Interviewer: The target is an HPr domain-containing protein from Lachnospiraceae, possibly just one domain of it: MIVRTVEIRNHIGLHAHPSYLLSMEAGKFKSDISIRYQEKTADAKKSISILALGVNAGEQIELCVSGEDEEEAAEGVLDVLKHMGNA

The starting binder is a nanobody, numbered sequentially along its chain: QVQLVETGGGLVQAGGSLRLSCAASGNISNAIFNGWFRQAPGKQRELVAAIDDEGDTEYADSVKGRFTISRDNTKGSVYLQMNSLKPEDTAVYYCAALLGFRGGNFKEYWGRGTQVTVSS

Folding the sequences together gives this model.
Amino acid sequence: MIVRTVEIRNHIGLHAHPSYLLSMEAGKFKSDISIRYQEKTADAKKSISILALGVNAGEQIELCVSGEDEEEAAEGVLDVLKHMGNA
Amino acid sequence: QVQLVETGGGLVQAGGSLRLSCAASGNISNAIFNGWFRQAPGKQRELVAAIDDEGDTEYADSVKGRFTISRDNTKGSVYLQMNSLKPEDTAVYYCAALLGFRGGNFKEYWGRGTQVTVSS
């Protein structure tokens, strides 16, 4: 199980487009991938679940990845999170 | 080009109900998802409810059990049924849609918003 704290650095937070991009990447992997924010947990493979978290710009989330391909999954999802800004 | 228009807002007493409608100027029946967002004065815009192209729904915890999102695929209309309204639900409500295009291009569309005011 891989756990990472990530700051959402894009200026608009995890709105519709970033949430969809994140879910597409998460869907490539067999691992269970979840995002924790405050008291909420979202399945990262479902864009509407990520959107429902309501994460704003500058806030932190916790990424949780567990499975056979967890290292590849975490690397892929973290890469998407790093490149969301200004796009 | 798509324009979204919200209707159904207004003033209602606590405990009452409203039904919001979102109409589109173009075909959005193939939207990846549709959502309702709200913004109260001095607060950030927050998600209220979303529905995807498979019919799966998600709701903000503050509205679960009281609000229902639905989509009429034949008309491309999206609705928000709001029951057991509370003063805390007072906000401008916006509908939104995310459309995907070939080649990995996406567009977000937003309505102008409709005011919902819940009096105590």

Designer: Every structure and binding effect we discuss is predicted by computation rather than measured.

Interviewer: Suppose someone swaps in A31I on the binder. Is that an upgrade for predicted binding?

Designer: Yes, a predicted upgrade. The starting design has no reliable placement on the target, and this CDR1 swap gives it one. Yet I31 makes no consistent contact with the target, so the contacts don't explain the gain. This variant becomes the current lead.

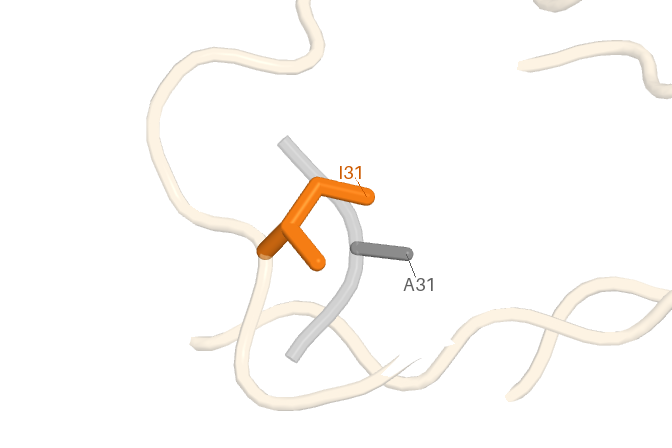
A31I has no target residue close enough to draw; in the close-ups, the old side chain is gray, the new one orange and target residues blue. Throughout, dashed lines are the polar contacts of just the one model drawn; a bond that most other predictions lack is treated as absent in the text.

Interviewer: If L98I is made, does modelled binding suffer?

Designer: Yes, it is predicted to suffer badly. In the current lead, L98 in CDR3 rests against target Y20, whereas the variant has no dependable docking position. Isoleucine is just as large and greasy as leucine but branches nearer the backbone, which suggests that shape matters here. L98 stays.

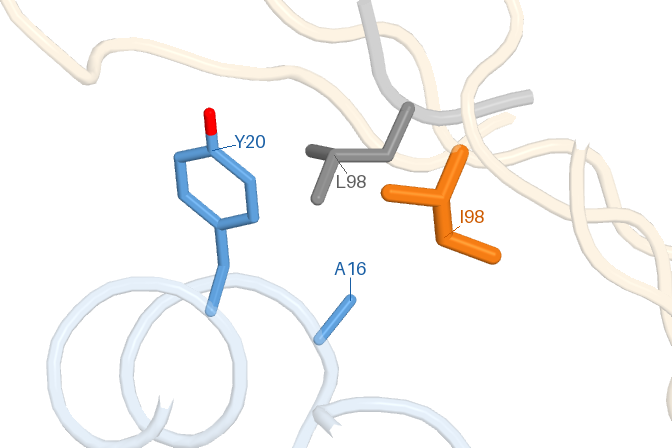
L98I is shown with target A16 and Y20.

Interviewer: If we introduce A50I, should we expect the binder to improve?

Designer: No, expect a steep decline. The small methyl group of A50 in CDR2 sits against target I48, and with isoleucine the binder's placement becomes uncertain. A bigger hydrophobic group can help where there is a cavity to fill, but this spot probably has little spare room.

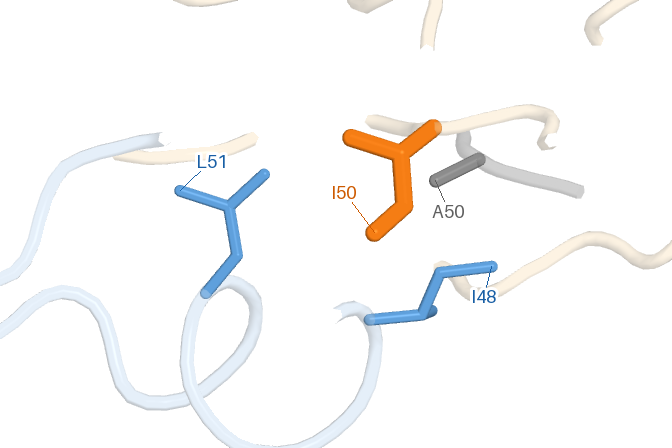
A50I is shown with target I48 and L51.

Interviewer: Is I51F likely to compromise the binder's hold?

Designer: Yes, the predicted hold weakens, though less severely than with A50I. Binder I51 in CDR2 only grazes target I48, yet phenylalanine leaves the complex without a convincing arrangement. So light a contact hardly explains that. Perhaps the ring disturbs the nanobody's own packing beneath the loop.

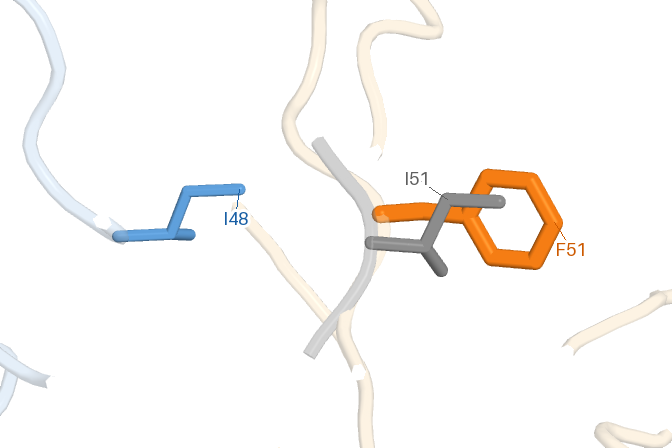
I51F is shown with target I48.

Interviewer: Rate D52S/L98E as positive, negative or null for predicted affinity.

Designer: Strongly negative, most likely. Binder D52 in CDR2 forms a salt bridge with target K46 and touches I48, while binder L98 meets target Y20. The variant no longer docks reliably. Serine gives up the charge that pairs with lysine, and glutamate puts a charge into a hydrophobic contact. Either or both could be responsible.

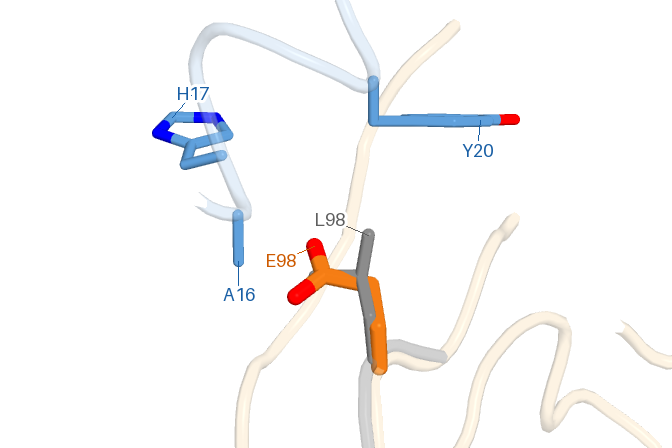
L98E is shown with target A16, H17 and Y20, with the variant laid onto the earlier design's pose.

Interviewer: Suppose I32N is introduced into the binder. What happens to its computed binding?

Designer: It probably weakens a great deal. I32 in CDR1 lies against target Y20, and with asparagine no clear binding mode emerges. The polar amide is presumably a poorer partner for the tyrosine ring than a compact hydrocarbon side chain. The current lead still carries only A31I.

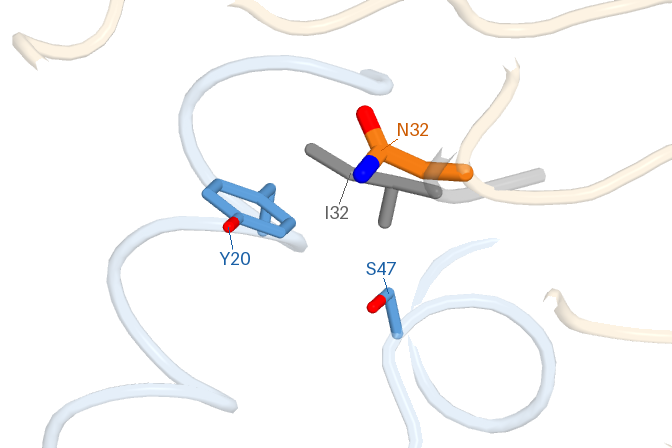
I32N is shown with target Y20 and S47.

Interviewer: Say someone swaps in I51L/L98I. Is that an upgrade?

Designer: No, a large predicted downgrade. The current lead has I51 brushing target I48 and L98 against target Y20, but the variant finds no settled position. L98I does comparable harm alone, so we learn only that I51L doesn't rescue it.

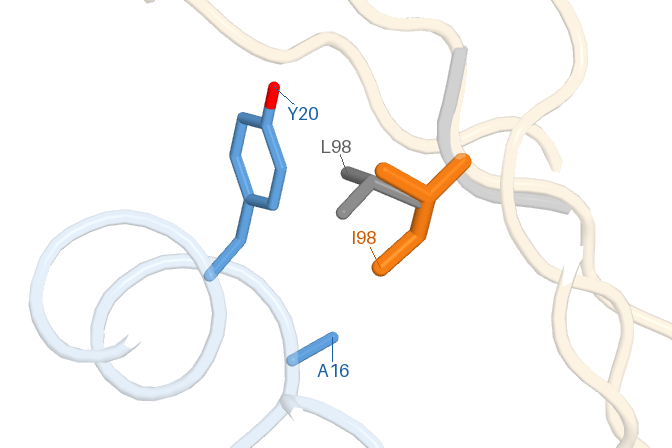
L98I is shown with target A16 and Y20, with the variant superimposed on the earlier design's pose.

Interviewer: If I32M/D56T is made, does predicted binding suffer?

Designer: Yes, it is expected to suffer heavily. Binder I32 contacts target Y20, and D56 in CDR2 lies along target K46 and forms a salt bridge with it. After the swaps, the placement is unreliable. Methionine is hydrophobic but longer and more flexible, and threonine cannot supply the negative charge. Their effects can't be separated here.

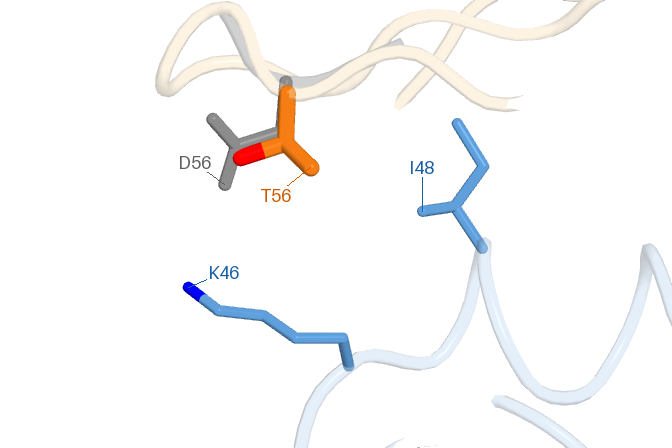
D56T is shown with target K46 and I48.

Interviewer: If we introduce D52L, should we expect improvement?

Designer: No, expect a sharp decline. Binder D52 pairs with target K46 while touching I48, and the leucine variant has no trustworthy fit. Leucine might seem a good neighbour for an isoleucine, but it offers nothing to lysine's charge. With this swap isolated, I infer that the aspartate matters more than extra hydrophobic surface.

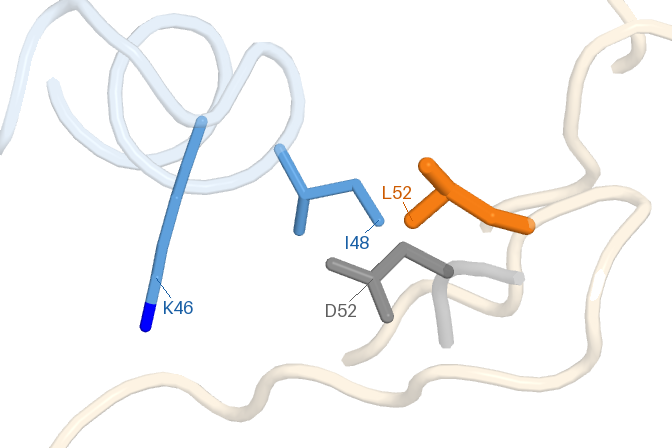
D52L is shown with target K46 and I48.

Interviewer: Is A50M/F106I likely to compromise the hold?

Designer: Yes, it likely compromises it severely. Binder A50 touches target I48, and F106 in CDR3 spreads across target H17, Y20 and L21. With both replaced, the prediction cannot place the binder with confidence. Methionine may crowd position 50, and isoleucine lacks the broad, flat face of phenylalanine, but neither can be singled out.

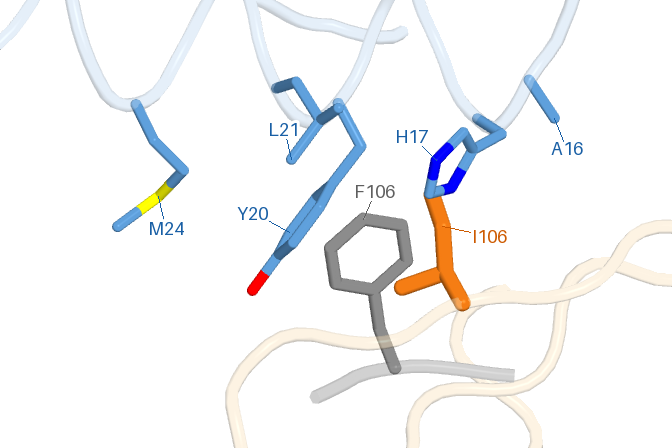
F106I is shown with target A16, H17, Y20, L21 and M24.

Interviewer: How do you rate E58D for predicted affinity: positive, negative or null?

Designer: Most likely negative, by a wide margin. E58 in CDR2 lies across target I48, S49 and A52 and hydrogen-bonds to S49. With aspartate, the docking becomes doubtful. The charge is unchanged and the side chain is one carbon shorter, so reach seems to matter on this stretch of helix.

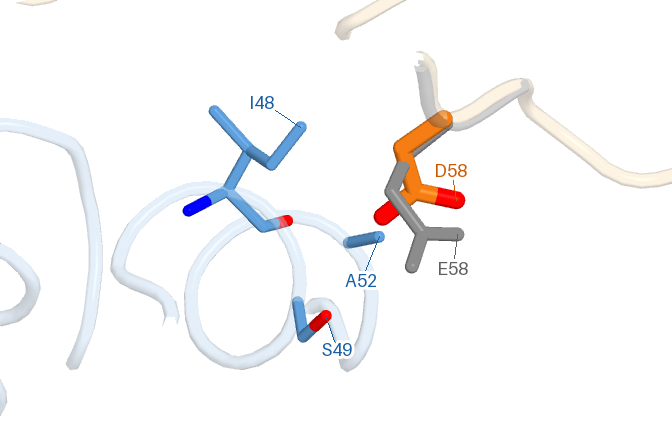
E58D is shown with target I48, S49 and A52, with the variant laid onto the earlier design's pose.

Interviewer: Suppose I32R/E58L goes in. What happens to modelled binding?

Designer: It probably becomes far weaker. The current lead has I32 against target Y20 and E58 along target I48, S49 and A52, while the variant lacks a credible arrangement. Arginine brings length and charge to a compact hydrophobic contact, and leucine removes glutamate's polar tip. Either could account for the drop.

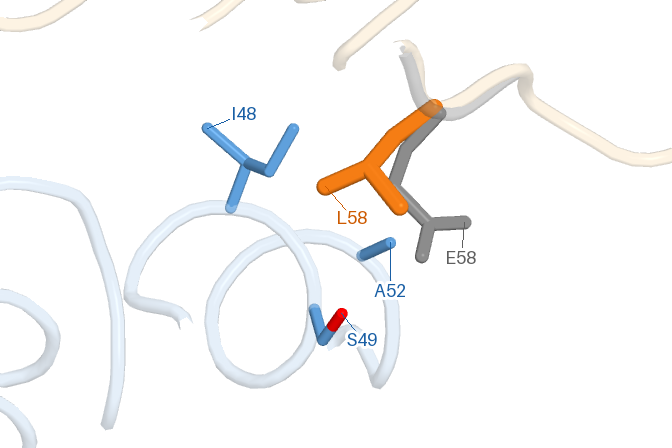
E58L is shown with target I48, S49 and A52, with the variant superimposed on the earlier design's pose.

Interviewer: Suppose someone swaps in A50R/F106Y. Is that an upgrade?

Designer: No, the prediction is a major downgrade. Binder A50 meets target I48, and F106 covers target H17, Y20 and L21, but the variant has no well-defined seat. Arginine fits the pattern of larger side chains faring poorly at position 50. Tyrosine adds only a hydroxyl to the ring, and we can't tell whether it would be tolerated alone.

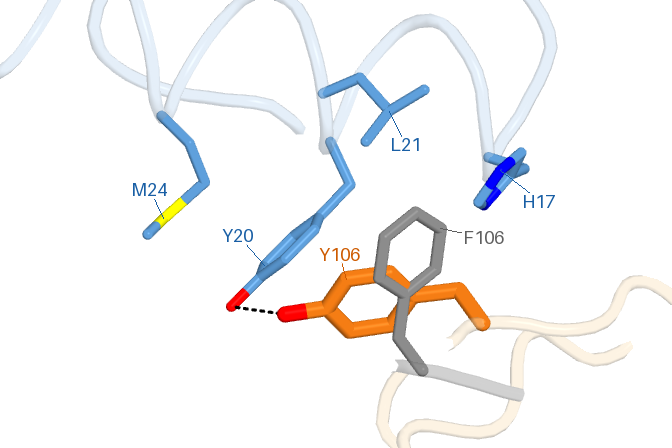
F106Y is shown with target H17, Y20, L21 and M24.

Interviewer: If I32V/N105D is made, does predicted binding suffer?

Designer: No, it is actually predicted to improve. V32 keeps the contact that I32 makes with target Y20, presumably because valine is also compact, branched and hydrophobic. In CDR3, N105 has no consistent target contact, whereas D105 just brushes Y20. Meanwhile, binder F106 loses touch with target L21. These modest shifts don't clearly explain the gain, and neither swap can take sole credit. Both join A31I in the current lead.

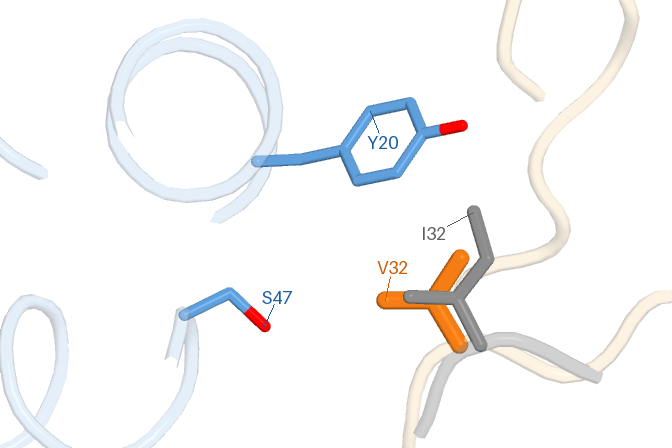
I32V is shown with target Y20 and S47.

Interviewer: If we introduce L98F, should we expect the binder to improve?

Designer: Yes, a large improvement is expected. In the current lead, L98 touches target A16 and Y20, while F98 touches only A16. Elsewhere, binder F33 gains contact with target S47 and binder F106 with target A16, although E58 loses its hydrogen bond to target S49.

My inference is that the ring helps the neighbouring aromatic residues settle against the target. Like leucine, and unlike isoleucine, phenylalanine is unbranched at its first side-chain carbon, which may suit this position. L98F is carried forward.

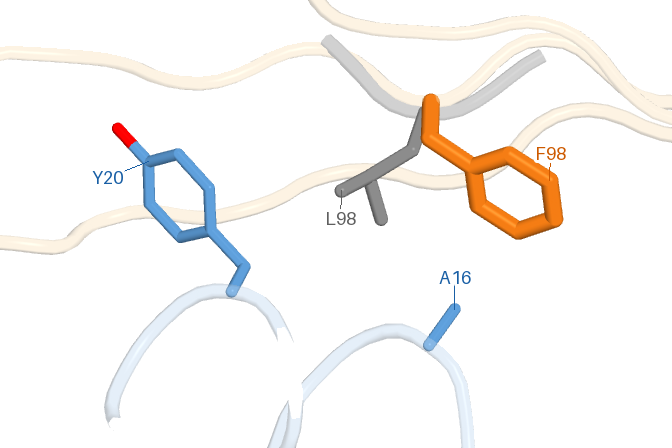
L98F is shown with target A16 and Y20.

Interviewer: Is E58I likely to compromise the hold?

Designer: Yes, the predicted hold is far weaker. I58 keeps glutamate's contacts with target I48 and A52 but not with S49. Binder F33 also loses target S47, and the binder's framework residue L47 loses target A52, despite a new backbone hydrogen bond from binder G104 to target H17.

The hydrogen bond to S49 is already absent from the current lead, so it can't be the reason. Glutamate's length and polar end probably fit this surface better than a short, branched side chain does. E58 stays.

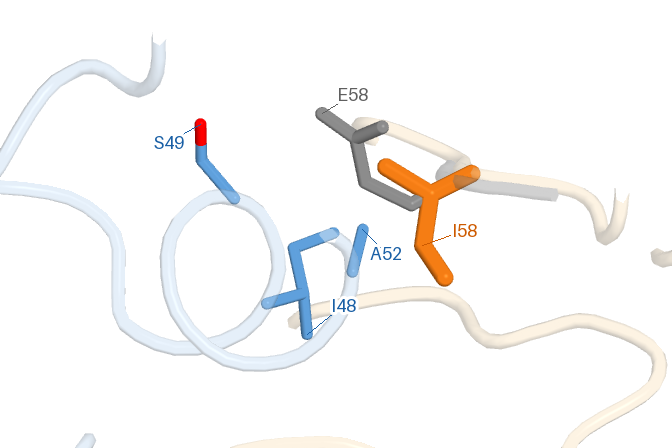
E58I is shown with target I48, S49 and A52.

Interviewer: Which design is best overall?

Designer: The one carrying A31I/I32V/L98F/N105D. It is predicted to bind far better than the start, with a confidently modelled interface.

Its sequence is: QVQLVETGGGLVQAGGSLRLSCAASGNISNIVFNGWFRQAPGKQRELVAAIDDEGDTEYADSVKGRFTISRDNTKGSVYLQMNSLKPEDTAVYYCAAFLGFRGGDFKEYWGRGTQVTVSS

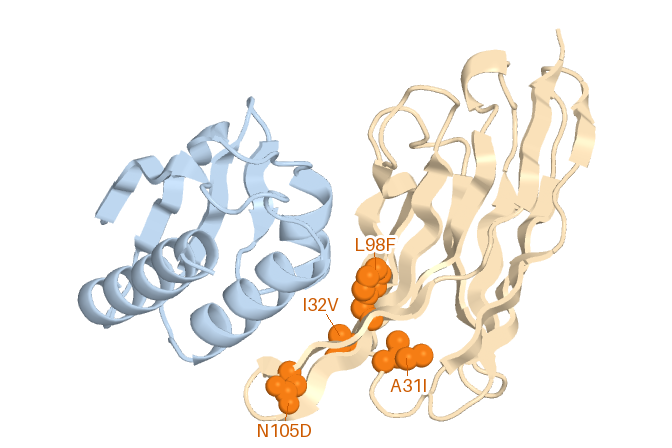
The whole final complex is shown with the target in pale blue, the binder in pale orange and the side chains that differ from the start as orange spheres.

Interviewer: What does this target want from a binder?

Designer: The predictions favor hydrophobic cover for the target helix bearing A16, H17 and Y20. Binder F98 meets A16, F106 spans all three, and a compact V32 or I32 rests against Y20. Binder F33 links target A16 to S47 and I48 on the other helix.

Along that other helix, they favor a small A50 against target I48 and a full-length E58 across target I48, S49 and A52, with binder L47 against target L51 and A52. The target's loop residue K46 is met by negative charges, forming salt bridges with binder D52, E54 and D56. Binder F33, L47 and E54 are never varied, so their case rests on modelled contacts alone. I31 is favored too, for reasons the contacts don't reveal.

On the binder, the predictions argue against bulk at position 50, phenylalanine at 51, leucine in place of D52, asparagine at 32, isoleucine at 98, and shorter or hydrophobic replacements for E58. They favor matching shape as well as chemistry, since even swaps as mild as L98I and E58D sharply weaken predicted binding.